# Side-chain swaps in a nanobody against a RelE/ParE family toxin

The target was a RelE/ParE family toxin from a type II toxin-antitoxin system of Micrococcales.

Target sequence: MTSRRADHDIESAVDHYLDEGAHAAALDFVDAIDDARSLISAHPTLGSARFAVETGIDGLRSLALRRFPFVVLYTDDTDAMRVHRVLHTSRDLPVEFSGA

Starting nanobody: EVQLVESGGGLVQPGGSLRLSCAASGRIYEIIFSAWYRQAPGKGRELVAGILDEEYIIYADSVKGRFTISRDNAKNTLYLQMNSLRPEDTAVYYCAALVLVADPVTGRFELDGLYWGQGTLVTVSS

The predicted pose of the binder on its target:
């Protein structure tokens, strides 16, 4: 499941790449998000447990997005995997674009 | 510098109510997670209630139905309404927040670790 705020985070990132004229990066970003959702669904414990330790929320995990400076913050709940945020870790421009 | 300041603790009889407040200040871009923890004498610190993503609310089983966490974004203030208090709720209550902090020189945002308040004592006793 993806929260309303996480959907907004993703839309904002896509809009940013489109506003920059980086249409290939926008498509690659969406693909990277879909890949991350698949990995989290198949392997809920894949992400870092750093914030679970700090907060005491056992299911709280973070996963660095491949090829993009974003982190996916999610919980492994008993009823569902929930993506809460997709946060930019830096304001730097994207490092690489495939075919851009 | 991010600062969290708790208030509202005190002495209350069993069955009573208290409302805790936590005011956040400093260079905060966004609060991602905010929560109340407590530490009773001789015990470890435990999560009481937390808000992640404004929509995801967590309560410890021992407080469900009695405590309500809420946040006023306009004031950057976190609240804990504690009803039907029991002697077992006696503890020092701590506010904590996970925040995005902006570097004013580079403009980069970083997800820092938890920031903690100094705590406010709640005593539930006759």
């Amino acid at each position: 499941m993806t929260s309303r705020r996480a959907d907004h985070d993703i839309e904002s990132a896509v809009d940013h790449y489109l506003d920059e004229g980086a249409h290939a990066a926008a498509l690659d970003f969406v693909d990277a998000i879909d890949d991350a959702r698949s990995l989290i669904s198949a392997h809920p414990t894949l992400g870092s447990a750093r914030f679970a330790v700090e907060t005491g929320i056992d299911g709280l995990r973070s996963l660095a997005l491949r090829r993009f400076p974003f982190v996916v913050l999610y919980t492994d709940d008993t009823d569902a995997m929930r993506v809460h945020r997709v946060l930019h870790t830096s304001r730097d421009l994207p490092v690489e674009f495939s075919g851009a | 510098e991010v600062q969290l300041v708790e208030s509202g603790g005190g002495l209350v009889q069993p069955g009573g109510s208290l409302r805790l407040s936590c005011a956040a200040s400093g260079r905060i871009y966004e609060i991602i997670f905010s929560a109340w923890y407590r530490q009773a004498p001789g015990k470890g610190r435990e999560l009481v209630a937390g808000i992640l993503d404004e929509e995801y609310i967590i309560y410890a089983d021992s407080v469900k139905g009695r405590f309500t966490i809420s946040r006023d974004n306009a004031k950057n203030t976190l609240y804990l309404q504690m009803n039907s208090l029991r002697p077992e709720d006696t503890a020092v209550y701590y506010c904590a927040a996970l925040v995005l902090v902006a570097d004013p020189v580079t403009g980069r945002f970083e997800l820092d670790g938890l920031y903690w308040g100094q705590g406010t004592l709640v005593t539930v006793s006759s």

The starting design sat across a mixed surface of strands and helices. From CDR1, Glu30 formed salt bridges with the toxin's Arg5 and Arg85, while Ile32 and Phe33 made nonpolar contacts. CDR2 gathered around the toxin's His84, and CDR3 laid leucines against its helical residues Phe51, Glu54 and Thr55. Framework Tyr37 hydrogen-bonded to the backbone of that same threonine.

Numbering is sequential along each chain and follows no antibody scheme. Nothing here was measured: the structures were predicted, and each effect reflects a computed assessment of the interface.

## 1. Y56K

Tyr56 in CDR2 lay against the toxin's Thr75, Asp77, Arg82 and His84, with a hydrogen bond to Asp77. Swapping it for lysine was predicted to weaken binding, and the starting design remained the incumbent. The mutant could not be placed reliably. Lysine might in principle pair with the aspartate, but a flexible cation probably substituted poorly for a flat ring beside an arginine.

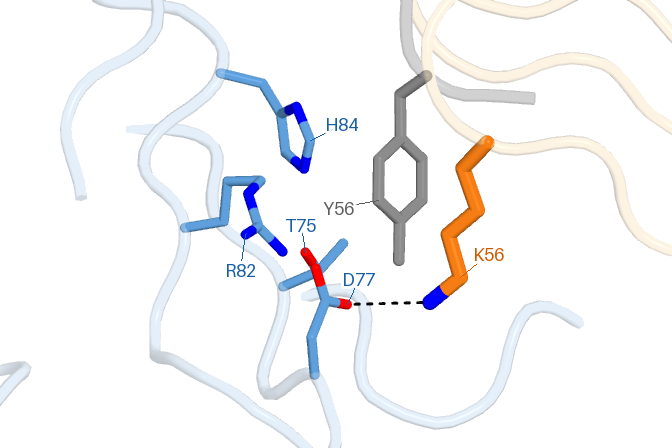
Y56K beside toxin Thr75, Asp77, Arg82 and His84, with the old side chain gray, the new one orange and target residues blue. Each close-up shows one of several predicted models, with close polar atoms joined by dashes; the description keeps to bonds found in a majority of the models.

## 2. I32Q and L114Y

Binder Ile32 touched toxin Leu87, and Leu114 in CDR3 rested on toxin Glu54 and Thr55. The predicted effect was strongly negative, and no dependable pose emerged. A polar amide facing leucine, a bulky ring against the helix, or both could have been responsible.

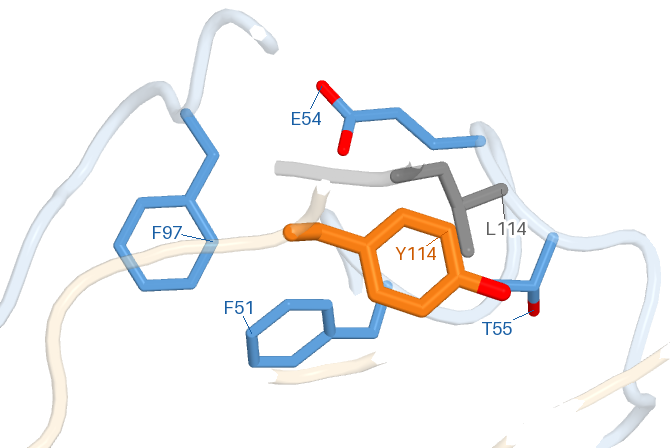
L114Y with toxin Phe51, Glu54, Thr55 and Phe97.

## 3. L52S, Y56T and L114N

Leu52 and Tyr56 of CDR2 both leaned on toxin His84, while binder Leu114 covered toxin Glu54 and Thr55. This mutant was predicted to impair binding severely. Its placement was uncertain, but exchanging three largely nonpolar side chains for small polar ones plausibly stripped packing from both patches.

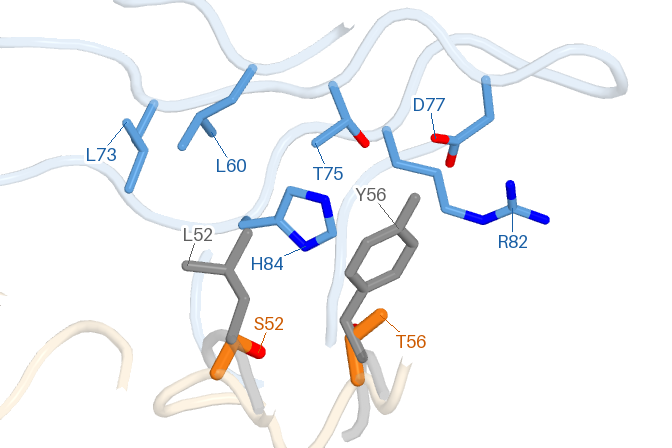
Y56T and L52S laid onto the incumbent's pose, near toxin Leu60, Leu73, Arg82 and His84.

## 4. D53G and I58H

In CDR2, Asp53 hydrogen-bonded to toxin Ser3 and touched His84, and Ile58 met toxin Ile57. Together the swaps had a negative predicted effect, leaving no trustworthy pose. Glycine has no side chain to offer a hydrogen bond, and histidine is a more polar partner for isoleucine, so either may have contributed.

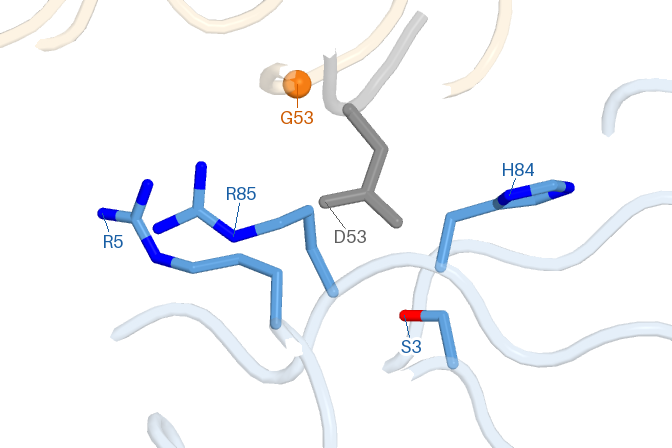
D53G with toxin Ser3, Arg5, His84 and Arg85.

## 5. F33E and L98F

Binder Phe33 covered toxin Thr55 and Ile57, and Leu98 in CDR3 sat against toxin Phe51. The pair was predicted to weaken binding greatly. With the complex unresolved, the likely costs were a carboxylate on a mostly nonpolar patch and perhaps crowding by the new ring.

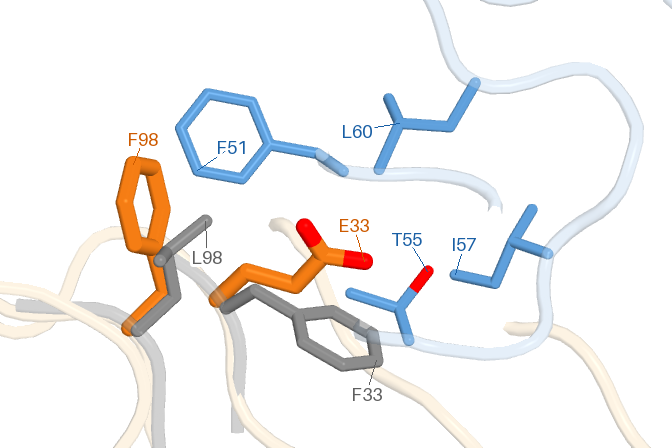
F33E and L98F superposed on the incumbent's pose, with toxin Phe51, Thr55, Ile57 and Leu60.

## 6. L52N, I58R and L114H

These swaps replaced aliphatic side chains that touched, respectively, the toxin's His84, its Ile57, and its Glu54 and Thr55. The predicted effect was sharply negative. No convincing arrangement was found, possibly because polar and charged groups are costly to take out of water and press against these surfaces.

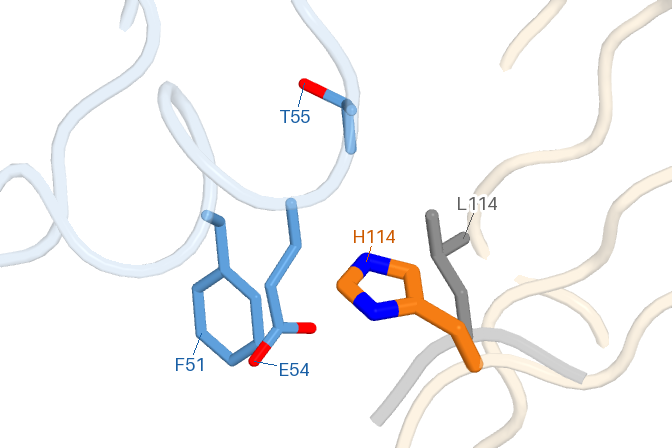
L114H laid onto the incumbent's pose beside toxin Phe51, Glu54 and Thr55.

## 7. F33L, L52N and F109M

Binder Phe33 contacted toxin Thr55 and Ile57, and binder Leu52 met His84. Phe109 in CDR3 only grazed toxin His88, Thr89 and Ser90. The combination was predicted to impair binding badly, and its pose was unreliable. Asparagine was the largest chemical departure, though the loss of either aromatic ring could also have mattered.

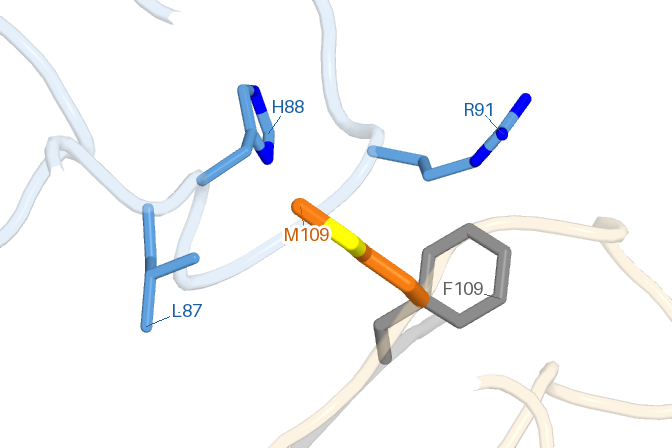
F109M overlaid on the incumbent's pose, with toxin Leu87, His88 and Arg91.

## 8. E30Q and Y56G

Binder Glu30 paired with toxin Arg5 and Arg85, while binder Tyr56 spanned the patch around toxin Arg82 and His84. A large negative effect was predicted, with no clear docking geometry. The mutant gave up both a complementary charge and a broad ring, and their shares of the loss could not be separated.

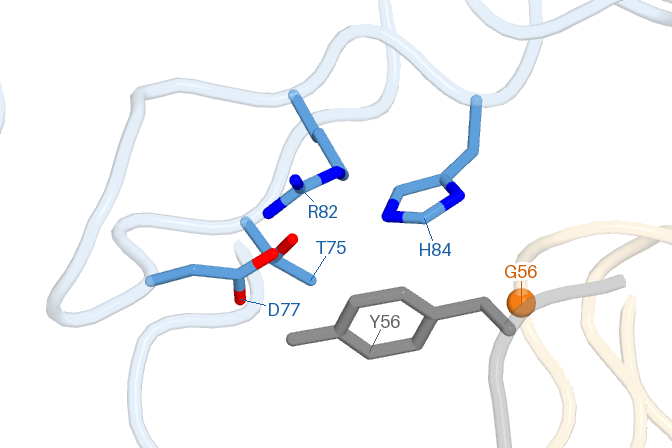
Y56G with toxin Thr75, Asp77, Arg82 and His84.

## 9. I32P and L52W

Binder Ile32 and Leu52 faced the toxin's strands, at Leu87 and His84 respectively. These swaps were predicted to improve binding, and the mutant became the incumbent.

Pro32 kept the contact with toxin Leu87, while Trp52 held His84 and also reached toxin Leu60 and Leu73. Elsewhere, binder Leu111 picked up toxin Leu73, and binder Tyr56 let go of Thr75. The indole may have covered the hydrophobic strand surface more fully, and proline may have stiffened CDR1, but neither swap was tested alone.

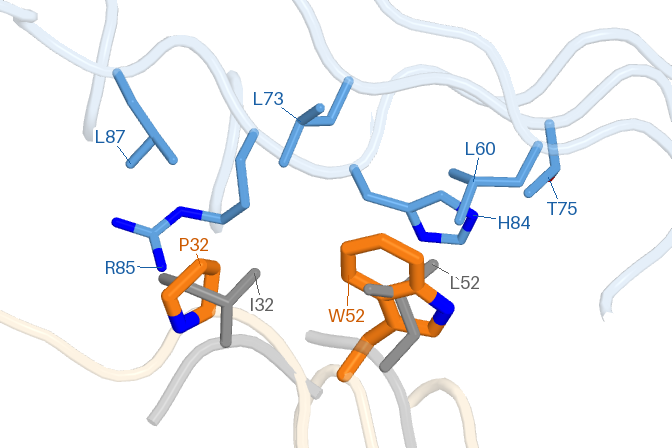
L52W and I32P against toxin Leu60, Leu73, His84 and Leu87.

## 10. F109R

In the new incumbent, Phe109 rested on toxin Thr89 and Arg91. Arginine here was predicted to weaken binding, and the mutant was set aside.

The pose shifted, with Arg109 forming a salt bridge to toxin Asp9 but lying near the like charges of toxin Arg5 and Arg85. Binder Asp53 gained a salt bridge to Arg85, Tyr56 a hydrogen bond to toxin Arg82, and Leu100 contact with toxin Leu87. Meanwhile binder Pro32, Arg108 and Leu111 lost their respective partners, Leu87, Ser90 and Leu73. Repulsion and lost packing apparently outweighed the gains.

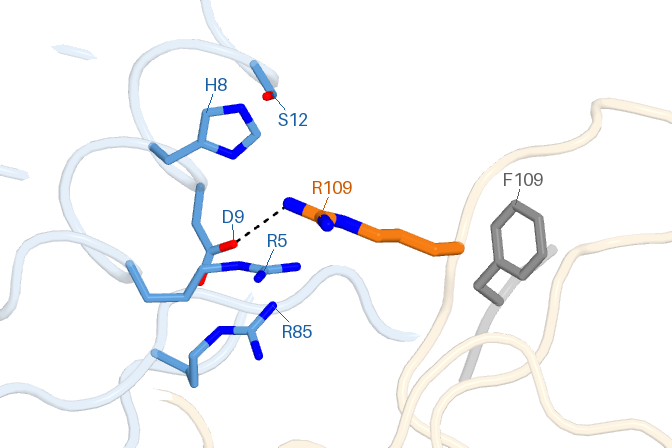
F109R, with the old binder laid onto the new pose, near toxin Arg5, Asp9 and Arg85.

## 11. W52L and E55D

Binder Trp52 covered toxin Leu60, Leu73 and His84, and Glu55 in CDR2 lay along toxin Arg4 in a salt bridge. Predicted binding was essentially unchanged, so the incumbent stayed.

Leu52 retained toxin Leu60 and His84 but missed Leu73, and the shorter Asp55 scarcely reached Arg4. Binder Arg108 and Leu111 also lost packing. New contacts may have compensated: binder Asp53 hydrogen-bonded to toxin His84, Tyr56 touched toxin Asp77, and Gly107 bonded backbone to backbone with toxin Arg91. With Pro32 present, tryptophan did not appear essential.

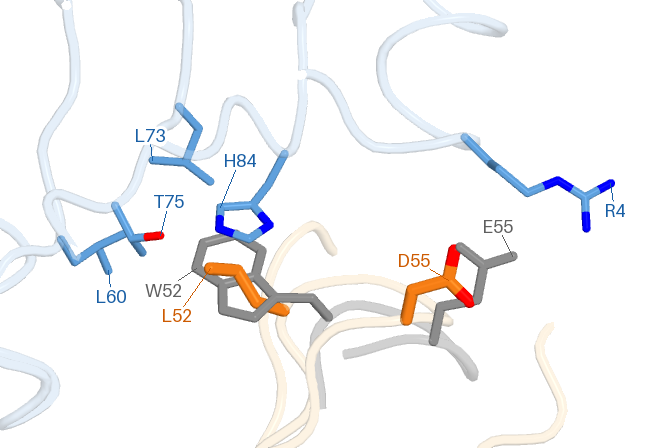
W52L and E55D with toxin Arg4, Leu60, Leu73 and His84.

## 12. P32W and D112E

Binder Pro32 sat on toxin Leu87, whereas Asp112 in CDR3 just brushed toxin Arg50. The mutant was predicted to weaken binding substantially and had no reliable pose. An indole may have been too large for the proline's site, although the milder acidic swap could not be cleared of blame.

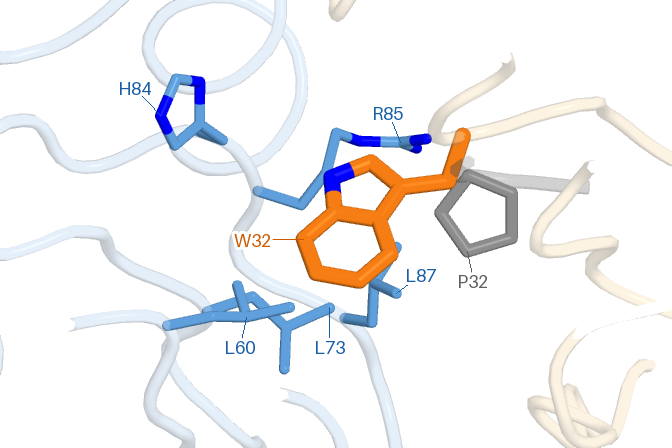
P32W among toxin Leu60, Leu73, His84, Arg85 and Leu87.

## 13. W52G and L100F

Binder Trp52 spanned toxin Leu60, Leu73 and His84, and Leu100 in CDR3 made glancing contact with toxin His88. The predicted effect was heavily negative. The binder's position was left uncertain, but glycine presumably uncovered the hydrophobic patch, and phenylalanine may have fitted poorly too.

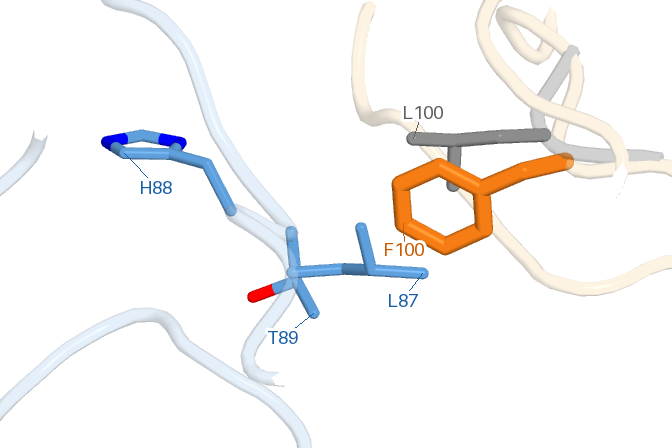
L100F beside toxin Leu87, His88 and Thr89.

## 14. R108I

Arg108 in CDR3 lay against Ser90 in a toxin loop. This single swap was predicted to impair binding severely. Ile108 made no persistent contact with the target. A branched hydrocarbon may suit this polar edge poorly, but the lost serine contact hardly explained so large an effect.

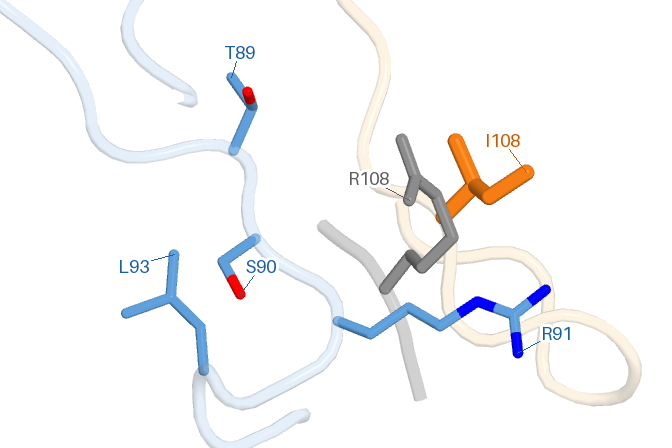
R108I with toxin Thr89, Ser90, Arg91 and Leu93.

## 15. F33L, D53Q and F109L

The incumbent's Phe33 touched toxin Ile57, its Asp53 skimmed toxin Arg5, and its Phe109 leaned on toxin Thr89 and Arg91. Swapping all three was predicted to weaken binding greatly, and no firm pose resulted. Leucine keeps hydrophobicity but lacks a ring's flat face, which may have mattered, as may the lost negative charge near an arginine.

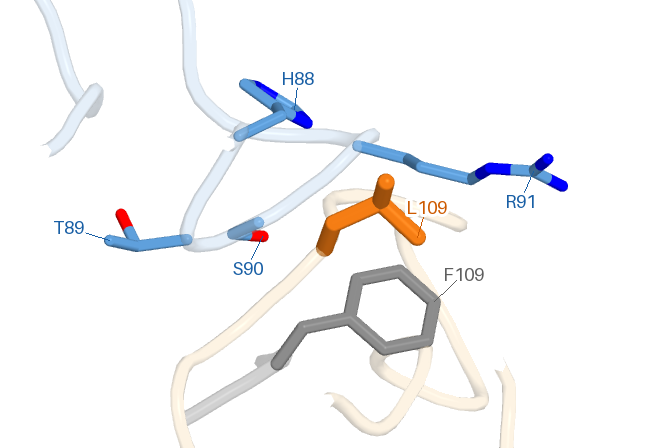
F109L laid onto the incumbent's pose, with toxin His88, Thr89, Ser90 and Arg91.

## 16. E30D

Glu30 in CDR1 bridged the toxin's Arg5 and Arg85. Shortening it by one methylene had a positive predicted effect, and Asp30 joined Pro32 and Trp52 in the incumbent. The salt bridges survived, and binder Pro32 now also touched toxin Leu73. The shorter acid perhaps let CDR1 settle closer to the strands, with less side-chain freedom to surrender.

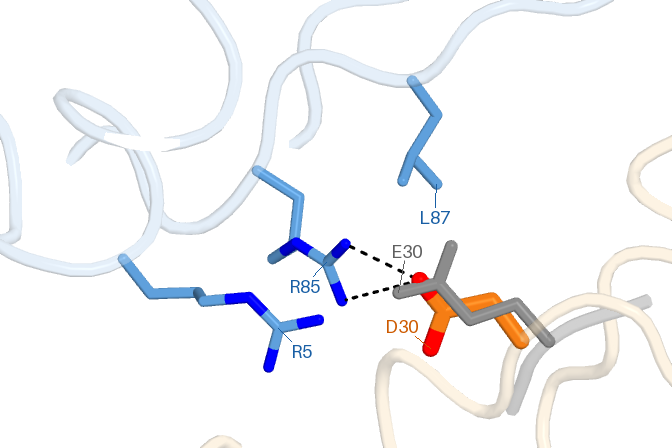
E30D with toxin Arg5, Arg85 and Leu87.

## 17. P32E and L100N

Binder Pro32 nestled against toxin Leu73 and Leu87, while binder Leu100 lightly touched Leu87, His88 and Thr89. These swaps were predicted to impair binding drastically. No pose was secure enough to interpret, but a carboxylate and an amide were probably poor partners for the toxin's leucines.

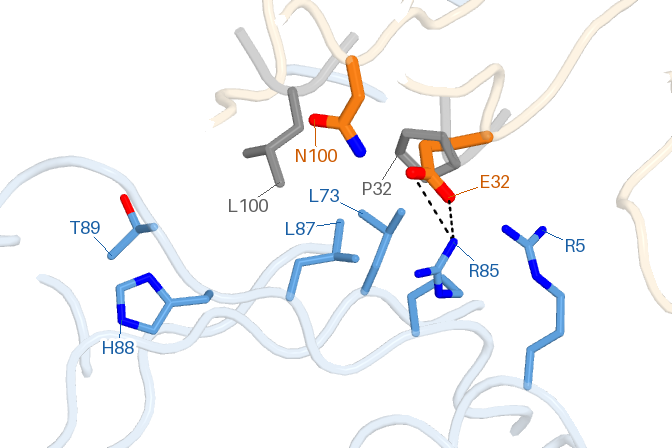
P32E and L100N near toxin Leu73, Arg85, Leu87 and His88.

## 18. T106S, F109R and D112N

All three sites lay in CDR3. Thr106 had no lasting target contact, and Asp112 grazed toxin Arg50 and Phe51. Phe109 now used its backbone to hydrogen-bond to toxin Thr89 and to the backbone of Ser90. The combination was predicted to strengthen binding and became the incumbent.

Ser106 remained free of steady contact, and Asn112 stayed marginal. Arg109 kept the main-chain pairing with toxin Ser90, and its backbone bond to Thr89 gave way to one with Ser90. These small changes did not readily explain the gain. Since F109R alone had a negative predicted effect earlier, its fit probably depended on Asp30 or the accompanying swaps.

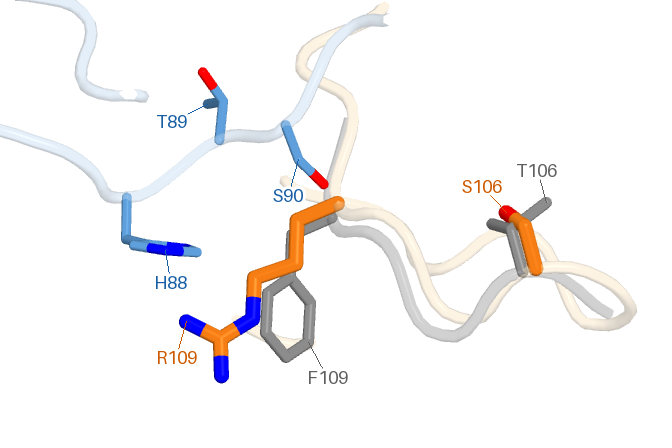
F109R and T106S beside toxin His88, Thr89 and Ser90.

## The resulting design and what the target wants

Mutant 18 was the best overall, carrying E30D, I32P, L52W, T106S, F109R and D112N. Its interface was modelled with confidence, and the predicted effect relative to the start was strongly positive.

Final sequence: EVQLVESGGGLVQPGGSLRLSCAASGRIYDIPFSAWYRQAPGKGRELVAGIWDEEYIIYADSVKGRFTISRDNAKNTLYLQMNSLRPEDTAVYYCAALVLVADPVSGRRELNGLYWGQGTLVTVSS

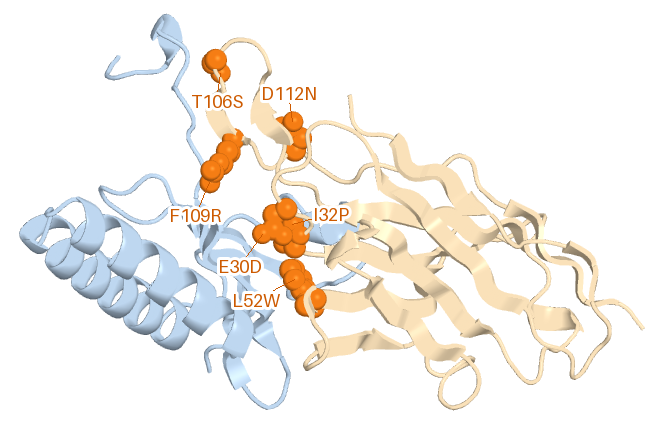
The final complex, with the toxin pale blue, the nanobody pale orange and side chains that differ from the start as orange spheres.

The predictions favored nonpolar cover for the toxin's strands: compact Pro32 against its Leu73 and Leu87, Leu100 against its Leu87, tryptophan or leucine at binder position 52 over its Leu60 and His84, and the ring of Tyr56 on its Arg82 and His84. Around the helical patch, binder Phe33 and Ile58 met toxin Ile57, binder Leu98 and Leu111 met Phe51, and binder Tyr37 and Leu114 met Thr55.

Around that core, they favored an acid at binder position 30, preferably aspartate, for toxin Arg5 and Arg85. They also favored keeping binder Arg108, which in the final design touched toxin Ser90 and formed a salt bridge with Asp92. Binder position 109 held the same loop through its backbone, with a side-chain preference that seemed to depend on context, while the bridge from binder Glu55 to toxin Arg4 looked more negotiable.

The clearest things to avoid were lysine at binder position 56 and isoleucine at 108. On the less direct evidence of combined swaps, the predictions also disfavored polar or charged groups at the nonpolar contacts, glycine in place of the large rings, and a bulky residue at position 32.